An asparagine in a loop of the target, the ClpXP protease specificity-enhancing factor from Betaproteobacteria, meets both chains of this antibody Fv. Around it lie phenylalanines, an isoleucine and several charged side chains.

Target: MDKKKPYLIKAIYDWCLNENTTPFLTVRLNGKSVVPIQFINEAEITLNISASATNGLSFNENDISFKARFNGIEEYLSIDYIEITAIFSKEDGDGLLFEVNTNNESSKQNSYKNSHLKVIK

Starting antibody: VH: EVQLVESGGGLVRPGRSLRLSCTVSGFTISKSAMSWVRQAPGKGLEWISFIRQSGDKVTKEYAASVKGRFTISRDDSKNIAYLQMNSLKTEDTAVYYCTRPGYFQIPHKNDYNKDVWGQGTTVTVSS VL: DIQMTQSPSSLSASVGDRVTITCRTSQDIGEYLAWYQQKPGKAPKLLIFDADDLETGVPSRFSGSGSGTVFTLTISSLQPEDFAAYYCQQNFDASLTFGQGTRLEIK

In silico complex, binder last:
């Protein structure tokens, strides 16, 4: 994992808070993140990680951890930084893309279509 | 096209039982949560029951007004959800909708996250 | 259960008017709030989820706002098809409570 990636993600998150915008996190699931069982078979998911949509959000050494509610039921999530493909403002569509190099045999296509986001390797 | 069609409504006397069916097409019910919502004549919406998608831990939830009397279930092989309603009361008179609720924490990007409702089936509990 | 109180209970308005409906909750629910539209004899239709996110296919004249305990649904320029009942719903806890509804009528 690129050691700058957690710092860059935190920077965009803080930028969203300062601009009063909603931080979205795009995750390509490949077995390192902990998500609710209904999402385990999805290739990619997008999560709202704003303070009003999460509980106990923490930027840890290797993951972002938090609780969120799905149909009124609180679930624990742990998103491994290596699986994060983007962080961006919902309202602006601006932020950062990350190249995920864990399995190139499945797909090269970024499932999030955002032409103004800059790829960080 | 995703469709939900409720059936099994009708006129029943208090204390009797009725089973509603929700026939699903356009998606696989085992991969989705299913819910029932009712609406009494001239009244607002009342959520009554929820069943999570199939897996090792199947969770069912009920509103206090029906807990102990109603049972939500599904038959994944037939792609049908059910609501078994026992010990019916006149207060249970309503249109009953089955729904596939959206997962609101995940933005609606594909078919499994879209909120879908059936057209409803009427249950009348009257002596 | 989380109590959901809508105001007003009913209102009359003309085509082209701007309309605001308020939903108040008995406790902080973050942004776990949805808005539904229901026309007579029809199933409810989701308009807004997560307090301010438009469901696919919903016209942009609909908007939602708020967090915590006070939420609003706004219709910026009323169209003939917007005369309906409107319901908020919390999805913060398993009670999944609806508001009592707001009936919007033609003036």
């Amino acid at each position: 994992m690129d050691k700058k990636k957690p710092y860059l993600i935190k920077a965009i998150y803080d930028w969203c808070l300062n601009e009063n915008t909603t931080p979205f996190l795009t995750v390509r699931l490949n077995g390192k993140s902990v998500v609710p069982i209904q999402f385990i078979n999805e290739a990619e998911i997008t999560l709202n990680i704003s303070a009003s949509a999460t509980n106990g959000l923490s930027f840890n050494e290797n993951d972002i951890s938090f609780k969120a509610r799905f149909n009124g039921i609180e679930e624990y999530l742990s998103i491994d930084y290596i699986e994060i493909t983007a962080i961006f403002s919902k309202e602006d569509g601006d932020g950062l893309l990350f190249e995920v190099n864990t399995n190139n045999e499945s797909s090269k296509q970024n499932s999030y279509k955002n032409s103004h986001l800059k790829v960080i390797k | 096209e995703v469709q939900l069609v409720e059936s099994g409504g009708g006129l029943v006397r208090p204390g009797r039982s009725l089973r509603l069916s929700c026939t699903v097409s356009g998606f696989t019910i085992s991969k989705s949560a299913m819910s029932w919502v009712r609406q009494a004549p001239g009244k607002g919406l009342e959520w009554i029951s929820f069943i999570r998608q199939s897996g090792d831990k199947v969770t069912k939830e009920y509103a206090a007004s029906v807990k102990g009397r109603f049972t939500i279930s599904r038959d994944d092989s037939k792609n049908i959800a059910y609501l078994q309603m026992n010990s019916l009361k006149t207060e249970d008179t309503a249109v009953y909708y089955c729904t596939r609720p959206g997962y609101f924490q995940i933005p609606h990007k594909n078919d499994y996250n879209k909120d879908v409702w059936g057209q409803g089936t009427t249950v009348t509990v009257s002596s | 259960d989380i109590q959901m109180t809508q105001s007003p209970s009913s209102l009359s308005a003309s085509v082209g008017d701007r309309v605001t409906i308020t939903c108040r909750t008995s406790q902080d629910i973050g942004e776990y709030l949805a808005w539904y539209q229901q026309k007579p004899g029809k199933a409810p239709k989701l308009l807004i989820f997560d307090a301010d996110d438009l469901e696919t296919g919903v016209p942009s004249r609909f908007s939602g706002s708020g967090s915590g305990t006070v939420f609003t649904l706004t219709i910026s320029s009323l169209q003939p098809e917007d005369f309906a009942a409107y319901y908020c719903q919390q999805n913060f806890d398993a009670s999944l409570t609806f508001g009592q509804g707001t009936r919007l009528e033609i003036k």

Every structure and binding outcome here comes from computation, not experiment. Numbering is sequential along each chain; antibody residues are marked heavy or light, and unmarked residues are the target's.

## Variant 1: CDR-H3 and CDR-L1

We begin with heavy Tyr103→Gln/heavy Pro107→Met/light Gly30→Asn. The tyrosine lies against Gln38, Phe39 and that asparagine, Asn71; the proline rests on Thr46, and the glycine grazes Ser52. In silico, these replacements should leave affinity about unchanged, and they are set aside. The methionine adds Phe24, Phe88 and a backbone hydrogen bond with Thr46, while the glutamine keeps only Phe39, so gains and losses may cancel.

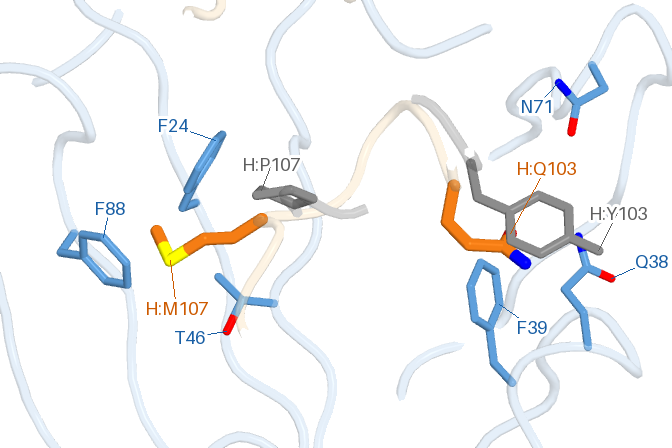
Heavy Tyr103→Gln/Pro107→Met near Phe24, Phe39 and Thr46, with old side chains gray, new ones orange and target residues blue. Throughout, dashed lines are the polar contacts of just the one model drawn; the text follows the consensus of the predictions, so the two can differ.

## Variant 2: Three loops

Heavy Arg52→Lys/heavy Ile106→Leu/light Phe92→Asp changes an arginine that touches Ile73 and pairs with Glu75, an isoleucine against Phe39 and Phe70, and a ring on Arg69. Versus the best design so far, predicted binding is far worse. No reliable pose emerges, so blame cannot be assigned.

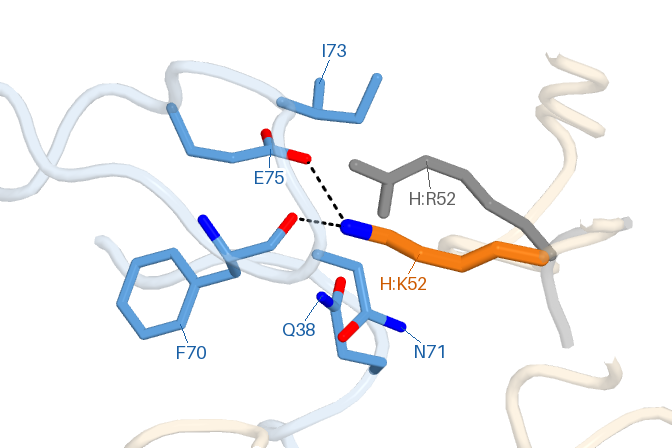
Heavy Arg52→Lys beside Ile73 and Glu75.

## Variant 3: CDR-L3

Light Phe92→Leu/Leu96→Phe swaps the side chains resting on Arg69 and Asn71, respectively. Per the model, this probably impairs recognition severely. The antibody cannot be placed with confidence; since composition is unchanged, shape presumably matters beyond hydrophobicity.

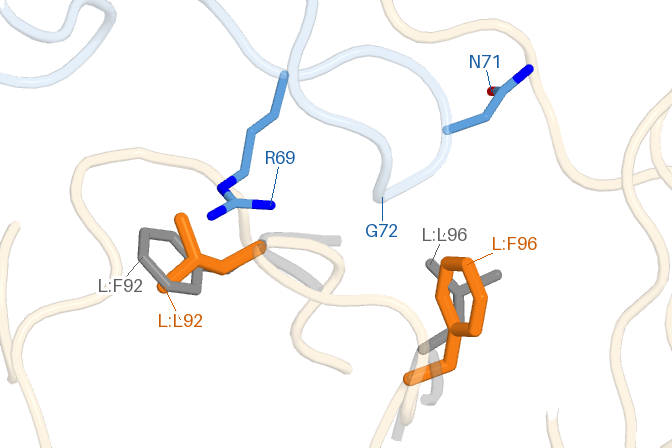
Light Phe92→Leu/Leu96→Phe with Arg69, Asn71 and Gly72.

## Variant 4: CDR-H2 and CDR-L1

Heavy Arg52→Lys/light Tyr32→Gly alters the partner of Glu75 and a tyrosine that lies on Arg69 and hydrogen-bonds to the Ala53 and Arg69 backbones. In silico, the pair should lower affinity greatly. There is no dependable pose, but glycine has no ring and lysine lacks arginine's flat, branched head, so either could contribute.

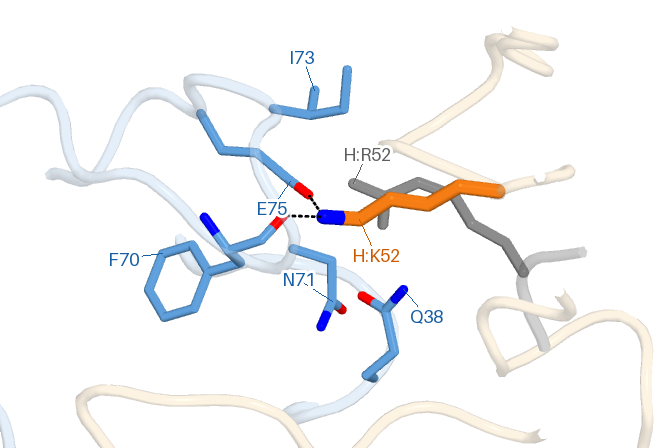
Heavy Arg52→Lys near Phe70, Ile73 and Glu75.

## Variant 5: Rings in CDR-L3

Light Phe92→Trp/Leu96→His returns to the residues against Arg69 and Asn71. Versus the best design so far, it is predicted to bind better, and both replacements are carried forward.

The tryptophan preserves the packing and backbone hydrogen bond to Arg69, while the histidine stays against Asn71 and adds a bond to its backbone. Heavy Gln53 gains a bond to Glu75, and light Tyr32 loses one to Ala53. A broad ring plausibly suits arginine's flat cation, and a polar ring the loop backbone, though their contributions are not separated.

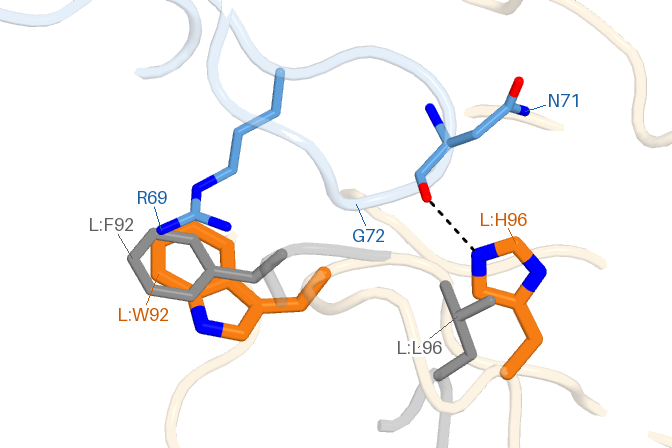
Light Phe92→Trp/Leu96→His with Arg69, Asn71 and Gly72.

## Variant 6: A proline and a tyrosine

In heavy Pro101→Glu/light Tyr32→His, the outgoing proline sits on Asn71 and the tyrosine on Arg69. Per the model, recognition probably suffers badly. The pose shifts, with the histidine still on Arg69 but the glutamate hardly reaching Asn71. Losing proline's rigidity may unsettle CDR-H3.

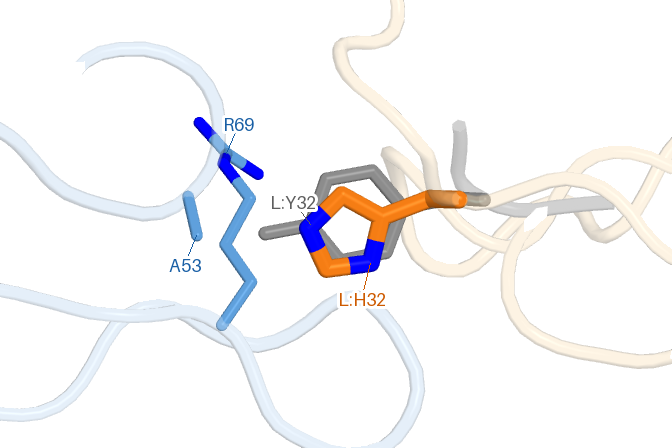
Light Tyr32→His beside Ala53 and Arg69.

## Variant 7: Around the asparagine loop

Heavy Phe50→Tyr/light Asn91→Asp changes a CDR-H2 ring covering Asn71 and Ile73, and a CDR-L3 residue bonded backbone to backbone with Gly72. In silico, affinity should fall sharply. The tyrosine keeps only Ile73, although the aspartate gains a bond to the Asn71 backbone. Burying a hydroxyl or a charge may cost more than that bond returns.

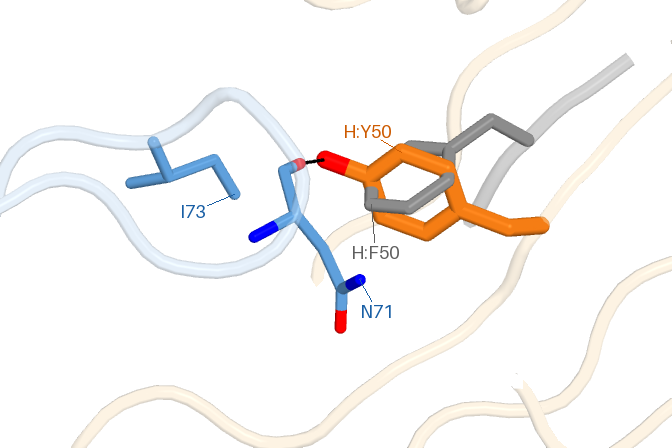
Heavy Phe50→Tyr with Asn71 and Ile73.

## Variant 8: CDR-H1 and CDR-L3

Next is heavy Lys31→Gln/heavy Ala33→Leu/light Trp92→Glu. The lysine skims Gln38 and Asn41, the alanine brushes Asn71, and the tryptophan covers Arg69. Against the best design so far, modelled binding is much worse. No trustworthy pose results; perhaps an acid cannot stand in for the ring, even beside arginine.

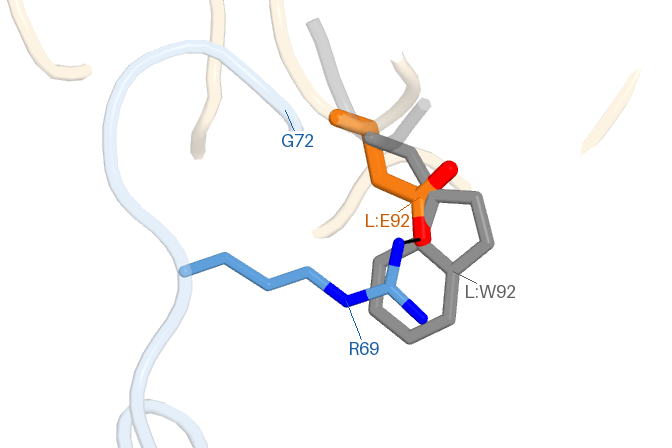
Light Trp92→Glu near Arg69 and Gly72.

## Variant 9: CDR-L3 again

Light Trp92→Asp/Ala94→Leu replaces the same ring and an alanine just touching Asn71, Gly72 and Ile73. Per the model, recognition is probably greatly impaired. The pose is uncertain, leaving lost aromatic packing and crowding by leucine as possible causes.

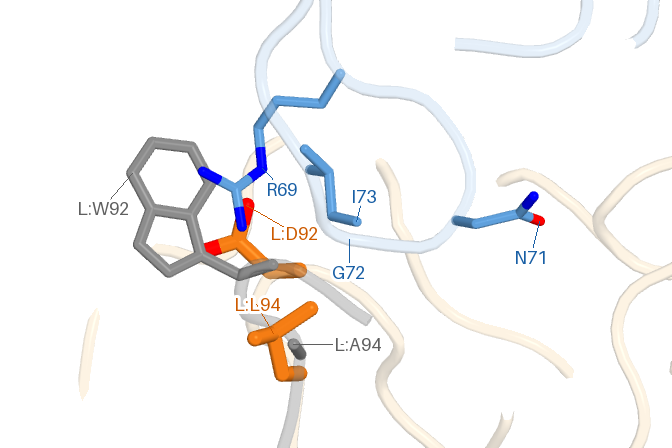
Light Trp92→Asp/Ala94→Leu with Arg69, Asn71, Gly72 and Ile73.

## Variant 10: Both third loops

Heavy Pro101→Arg/heavy Ile106→Asn/light Ala94→Asn puts polar groups where proline meets Asn71, isoleucine meets Phe39 and alanine skirts the asparagine loop. In silico, this should lower affinity substantially. The arginine scarcely contacts Asn71, while the heavy and light asparagines lie on Phe39 and Gly72, respectively. An amide may be a poor partner for Phe39, and the proline may again be missed.

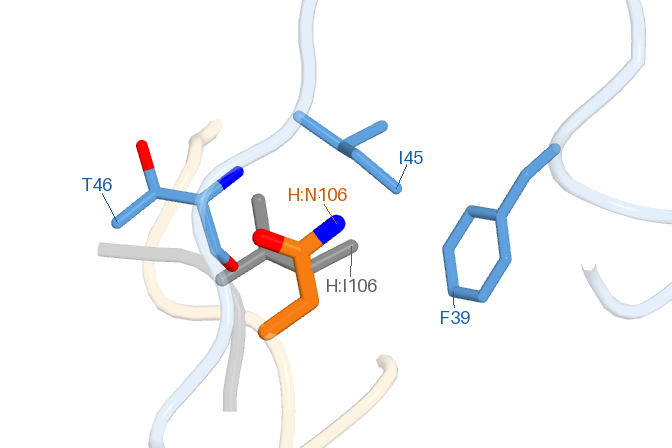
Heavy Ile106→Asn near Phe39, Ile45 and Thr46.

## Variant 11: Two amides

Heavy Tyr103→Gln/light Gly30→Asn replaces the tyrosine on Gln38, Phe39 and Asn71, and a glycine now without steady contact. Versus the best design so far, it is expected to bind better, and both replacements stay.

The glutamine keeps Phe39 and hydrogen-bonds to Asn71, and the asparagine bonds to the Ser52 backbone. Heavy Arg52 gains a bond to the Phe70 backbone as heavy Gln53 releases Gln38 and Glu75. The new bonds may explain the gain. Neither amide makes its bond in variant 1, which has heavy Met107 and the original CDR-L3, so context appears to matter.

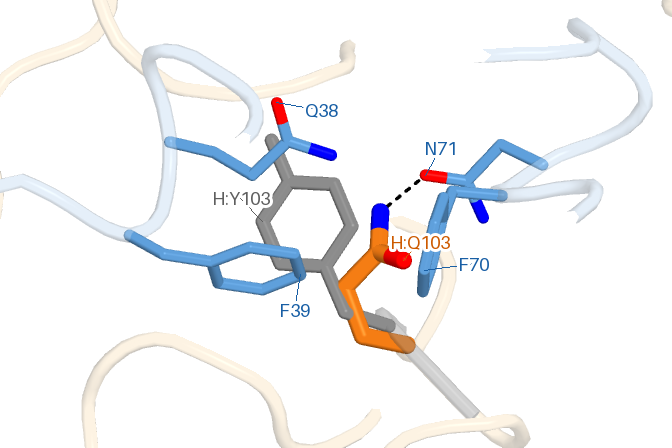
Heavy Tyr103→Gln with Gln38, Phe39 and Asn71.

## Variant 12: CDR-H3 and CDR-L2

Heavy Pro101→Gln/heavy Pro107→Asp/light Asp53→Ser changes a proline grazing Asn71, another on Phe24 and Thr46, and a salt-bridge partner of Lys90. Per the model, this probably damages recognition severely. With no reliable pose, I can only suspect a looser loop, charge beside Phe24 or the missing ion pair.

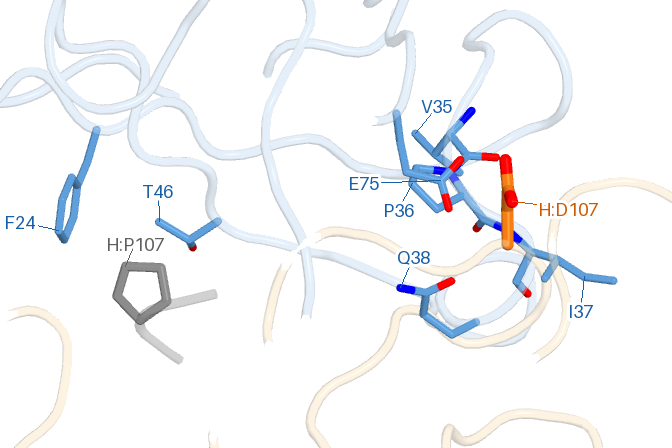
Heavy Pro107→Asp, laid onto the earlier design's pose, near Phe24 and Thr46.

## Variant 13: A serine and a glutamate

In heavy Ser54→Arg/light Glu31→His, the original CDR-H2 serine hydrogen-bonds to Glu75 and the CDR-L1 glutamate brushes Ser52. In silico, the pair should lower affinity. The arginine instead reaches Ile73 and the Glu74 backbone, and the histidine meets Ala53, which may not compensate for the serine's bond.

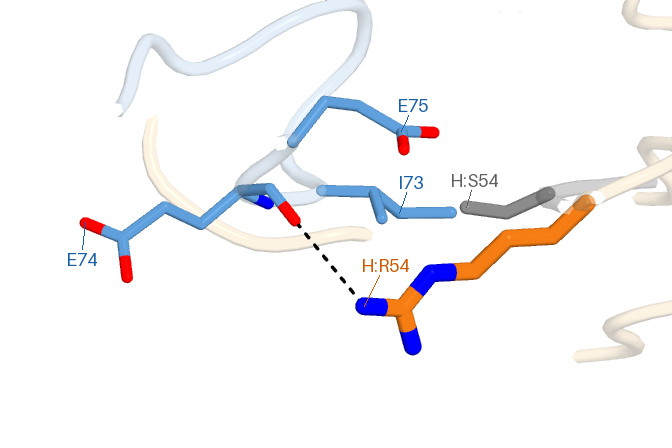
Heavy Ser54→Arg with Ile73, Glu74 and Glu75.

## Variant 14: Larger hydrophobic side chains

Heavy Val58→Ile/Pro107→Met changes a CDR-H2 valine lacking steady contact and the proline on Phe24 and Thr46. Versus the best design so far, it is predicted to bind about equally well and is not kept. The isoleucine remains unengaged. The methionine adds a backbone bond with Thr46, perhaps offset by greater flexibility.

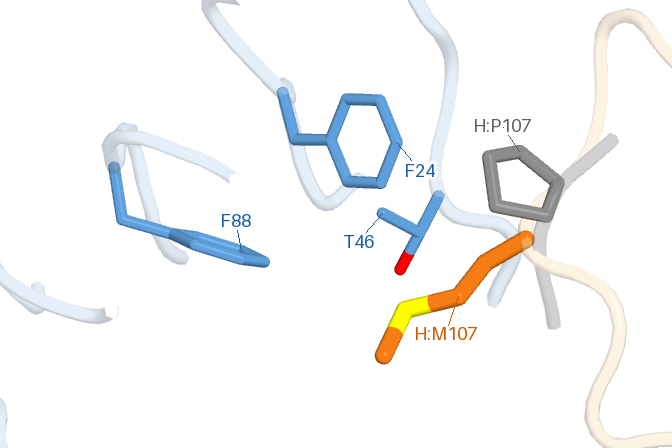
Heavy Pro107→Met near Phe24, Thr46 and Phe88.

## Variant 15: Back to the asparagine loop

Heavy Phe50→Ala/light Asn91→Lys revisits the ring on Asn71 and Ile73 and the backbone partner of Gly72. Per the model, recognition probably deteriorates greatly. The alanine has no stable contact and the lysine loses the Gly72 bond, likely weakening both chains' hold on this loop.

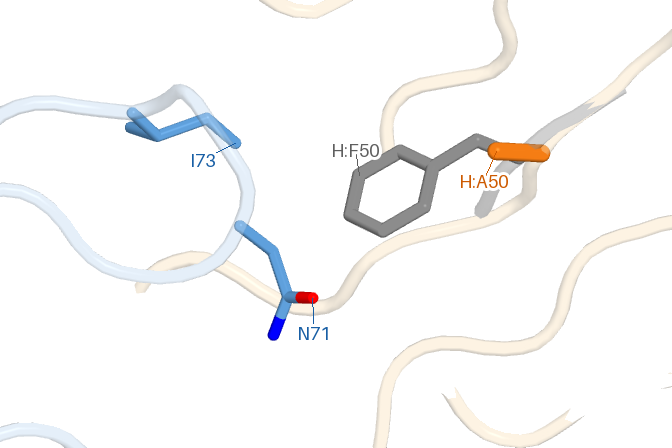
Heavy Phe50→Ala with Asn71 and Ile73.

## Variant 16: CDR-H2 and CDR-H3

Heavy Val58→Ile/Pro107→Met/Tyr112→Gln changes the unengaged valine, the proline on Phe24 and Thr46, and a tyrosine against Glu42. In silico, this should raise affinity, and all three are carried forward.

The methionine now reaches Phe88 as well as Phe24 and Thr46, and makes its backbone bond; the glutamine hardly touches Glu42. Comparison with variant 14 shows that the glutamine makes the difference in this background. Its own contacts do not explain why, though removing the bulky ring may let CDR-H3 settle differently.

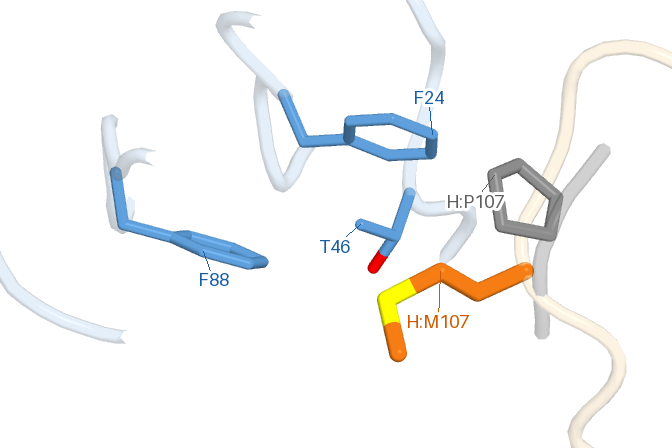
Heavy Pro107→Met with Phe24, Thr46 and Phe88.

## Variant 17: Tyrosines and a proline

Heavy Phe50→Tyr/Arg52→Pro/Asn113→Tyr replaces the ring on Asn71 and Ile73, an arginine engaging Gln38, Phe70, Ile73 and Glu75, and a CDR-H3 asparagine bonded to Glu42. Versus the best design so far, computed binding is far worse. Heavy Tyr113 retains the Glu42 bond and adds Phe39, but heavy Tyr50 loses Ile73 and the proline makes no steady contact. Losing the arginine's network is a plausible contributor.

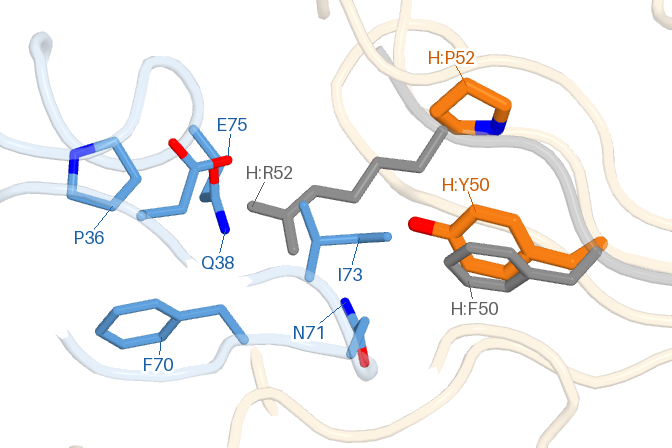
Heavy Phe50→Tyr/Arg52→Pro near Gln38, Phe70, Asn71, Ile73 and Glu75.

## What this target wants

The best design overall is variant 16, predicted to bind far better than the start, with a confidently modelled interface. It carries heavy Val58→Ile/Tyr103→Gln/Pro107→Met/Tyr112→Gln and light Gly30→Asn/Phe92→Trp/Leu96→His.

Final antibody: VH: EVQLVESGGGLVRPGRSLRLSCTVSGFTISKSAMSWVRQAPGKGLEWISFIRQSGDKITKEYAASVKGRFTISRDDSKNIAYLQMNSLKTEDTAVYYCTRPGQFQIMHKNDQNKDVWGQGTTVTVSS VL: DIQMTQSPSSLSASVGDRVTITCRTSQDINEYLAWYQQKPGKAPKLLIFDADDLETGVPSRFSGSGSGTVFTLTISSLQPEDFAAYYCQQNWDASHTFGQGTRLEIK

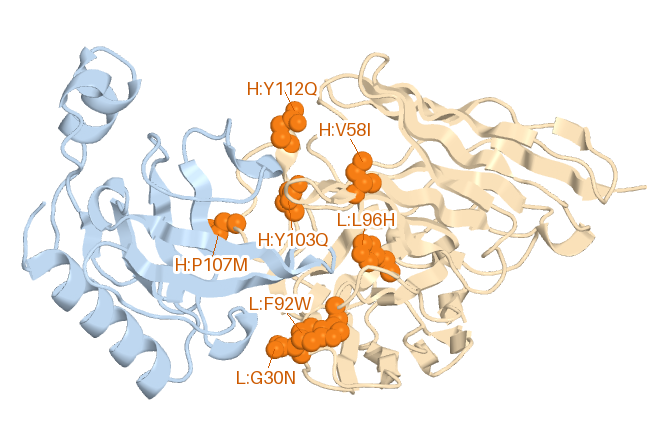
The final complex, with the target pale blue, the antibody pale orange and side chains that differ from the start as orange spheres.

The predictions favor enclosing the stretch from Arg69 to Glu75 with both chains. That means aromatic rings at light 32 and 92 against Arg69, histidine at light 96 for the Asn71 backbone, and asparagine at light 91 beside Gly72. On the heavy side, it means phenylalanine at 50 over Asn71 and Ile73, with arginine at 52 and serine at 54 holding Glu75.

Around this core, they favor hydrophobic residues at heavy 106 and 107 against Phe39 and Phe24, amides at heavy 103, heavy 112 and light 30, and retaining the CDR-L2 aspartates beside Lys90. They disfavor variants that remove the ring at light 92, put charge at light 91, or replace heavy Phe50, heavy Arg52 or heavy Pro101, although each of these warnings rests on replacements made in combination.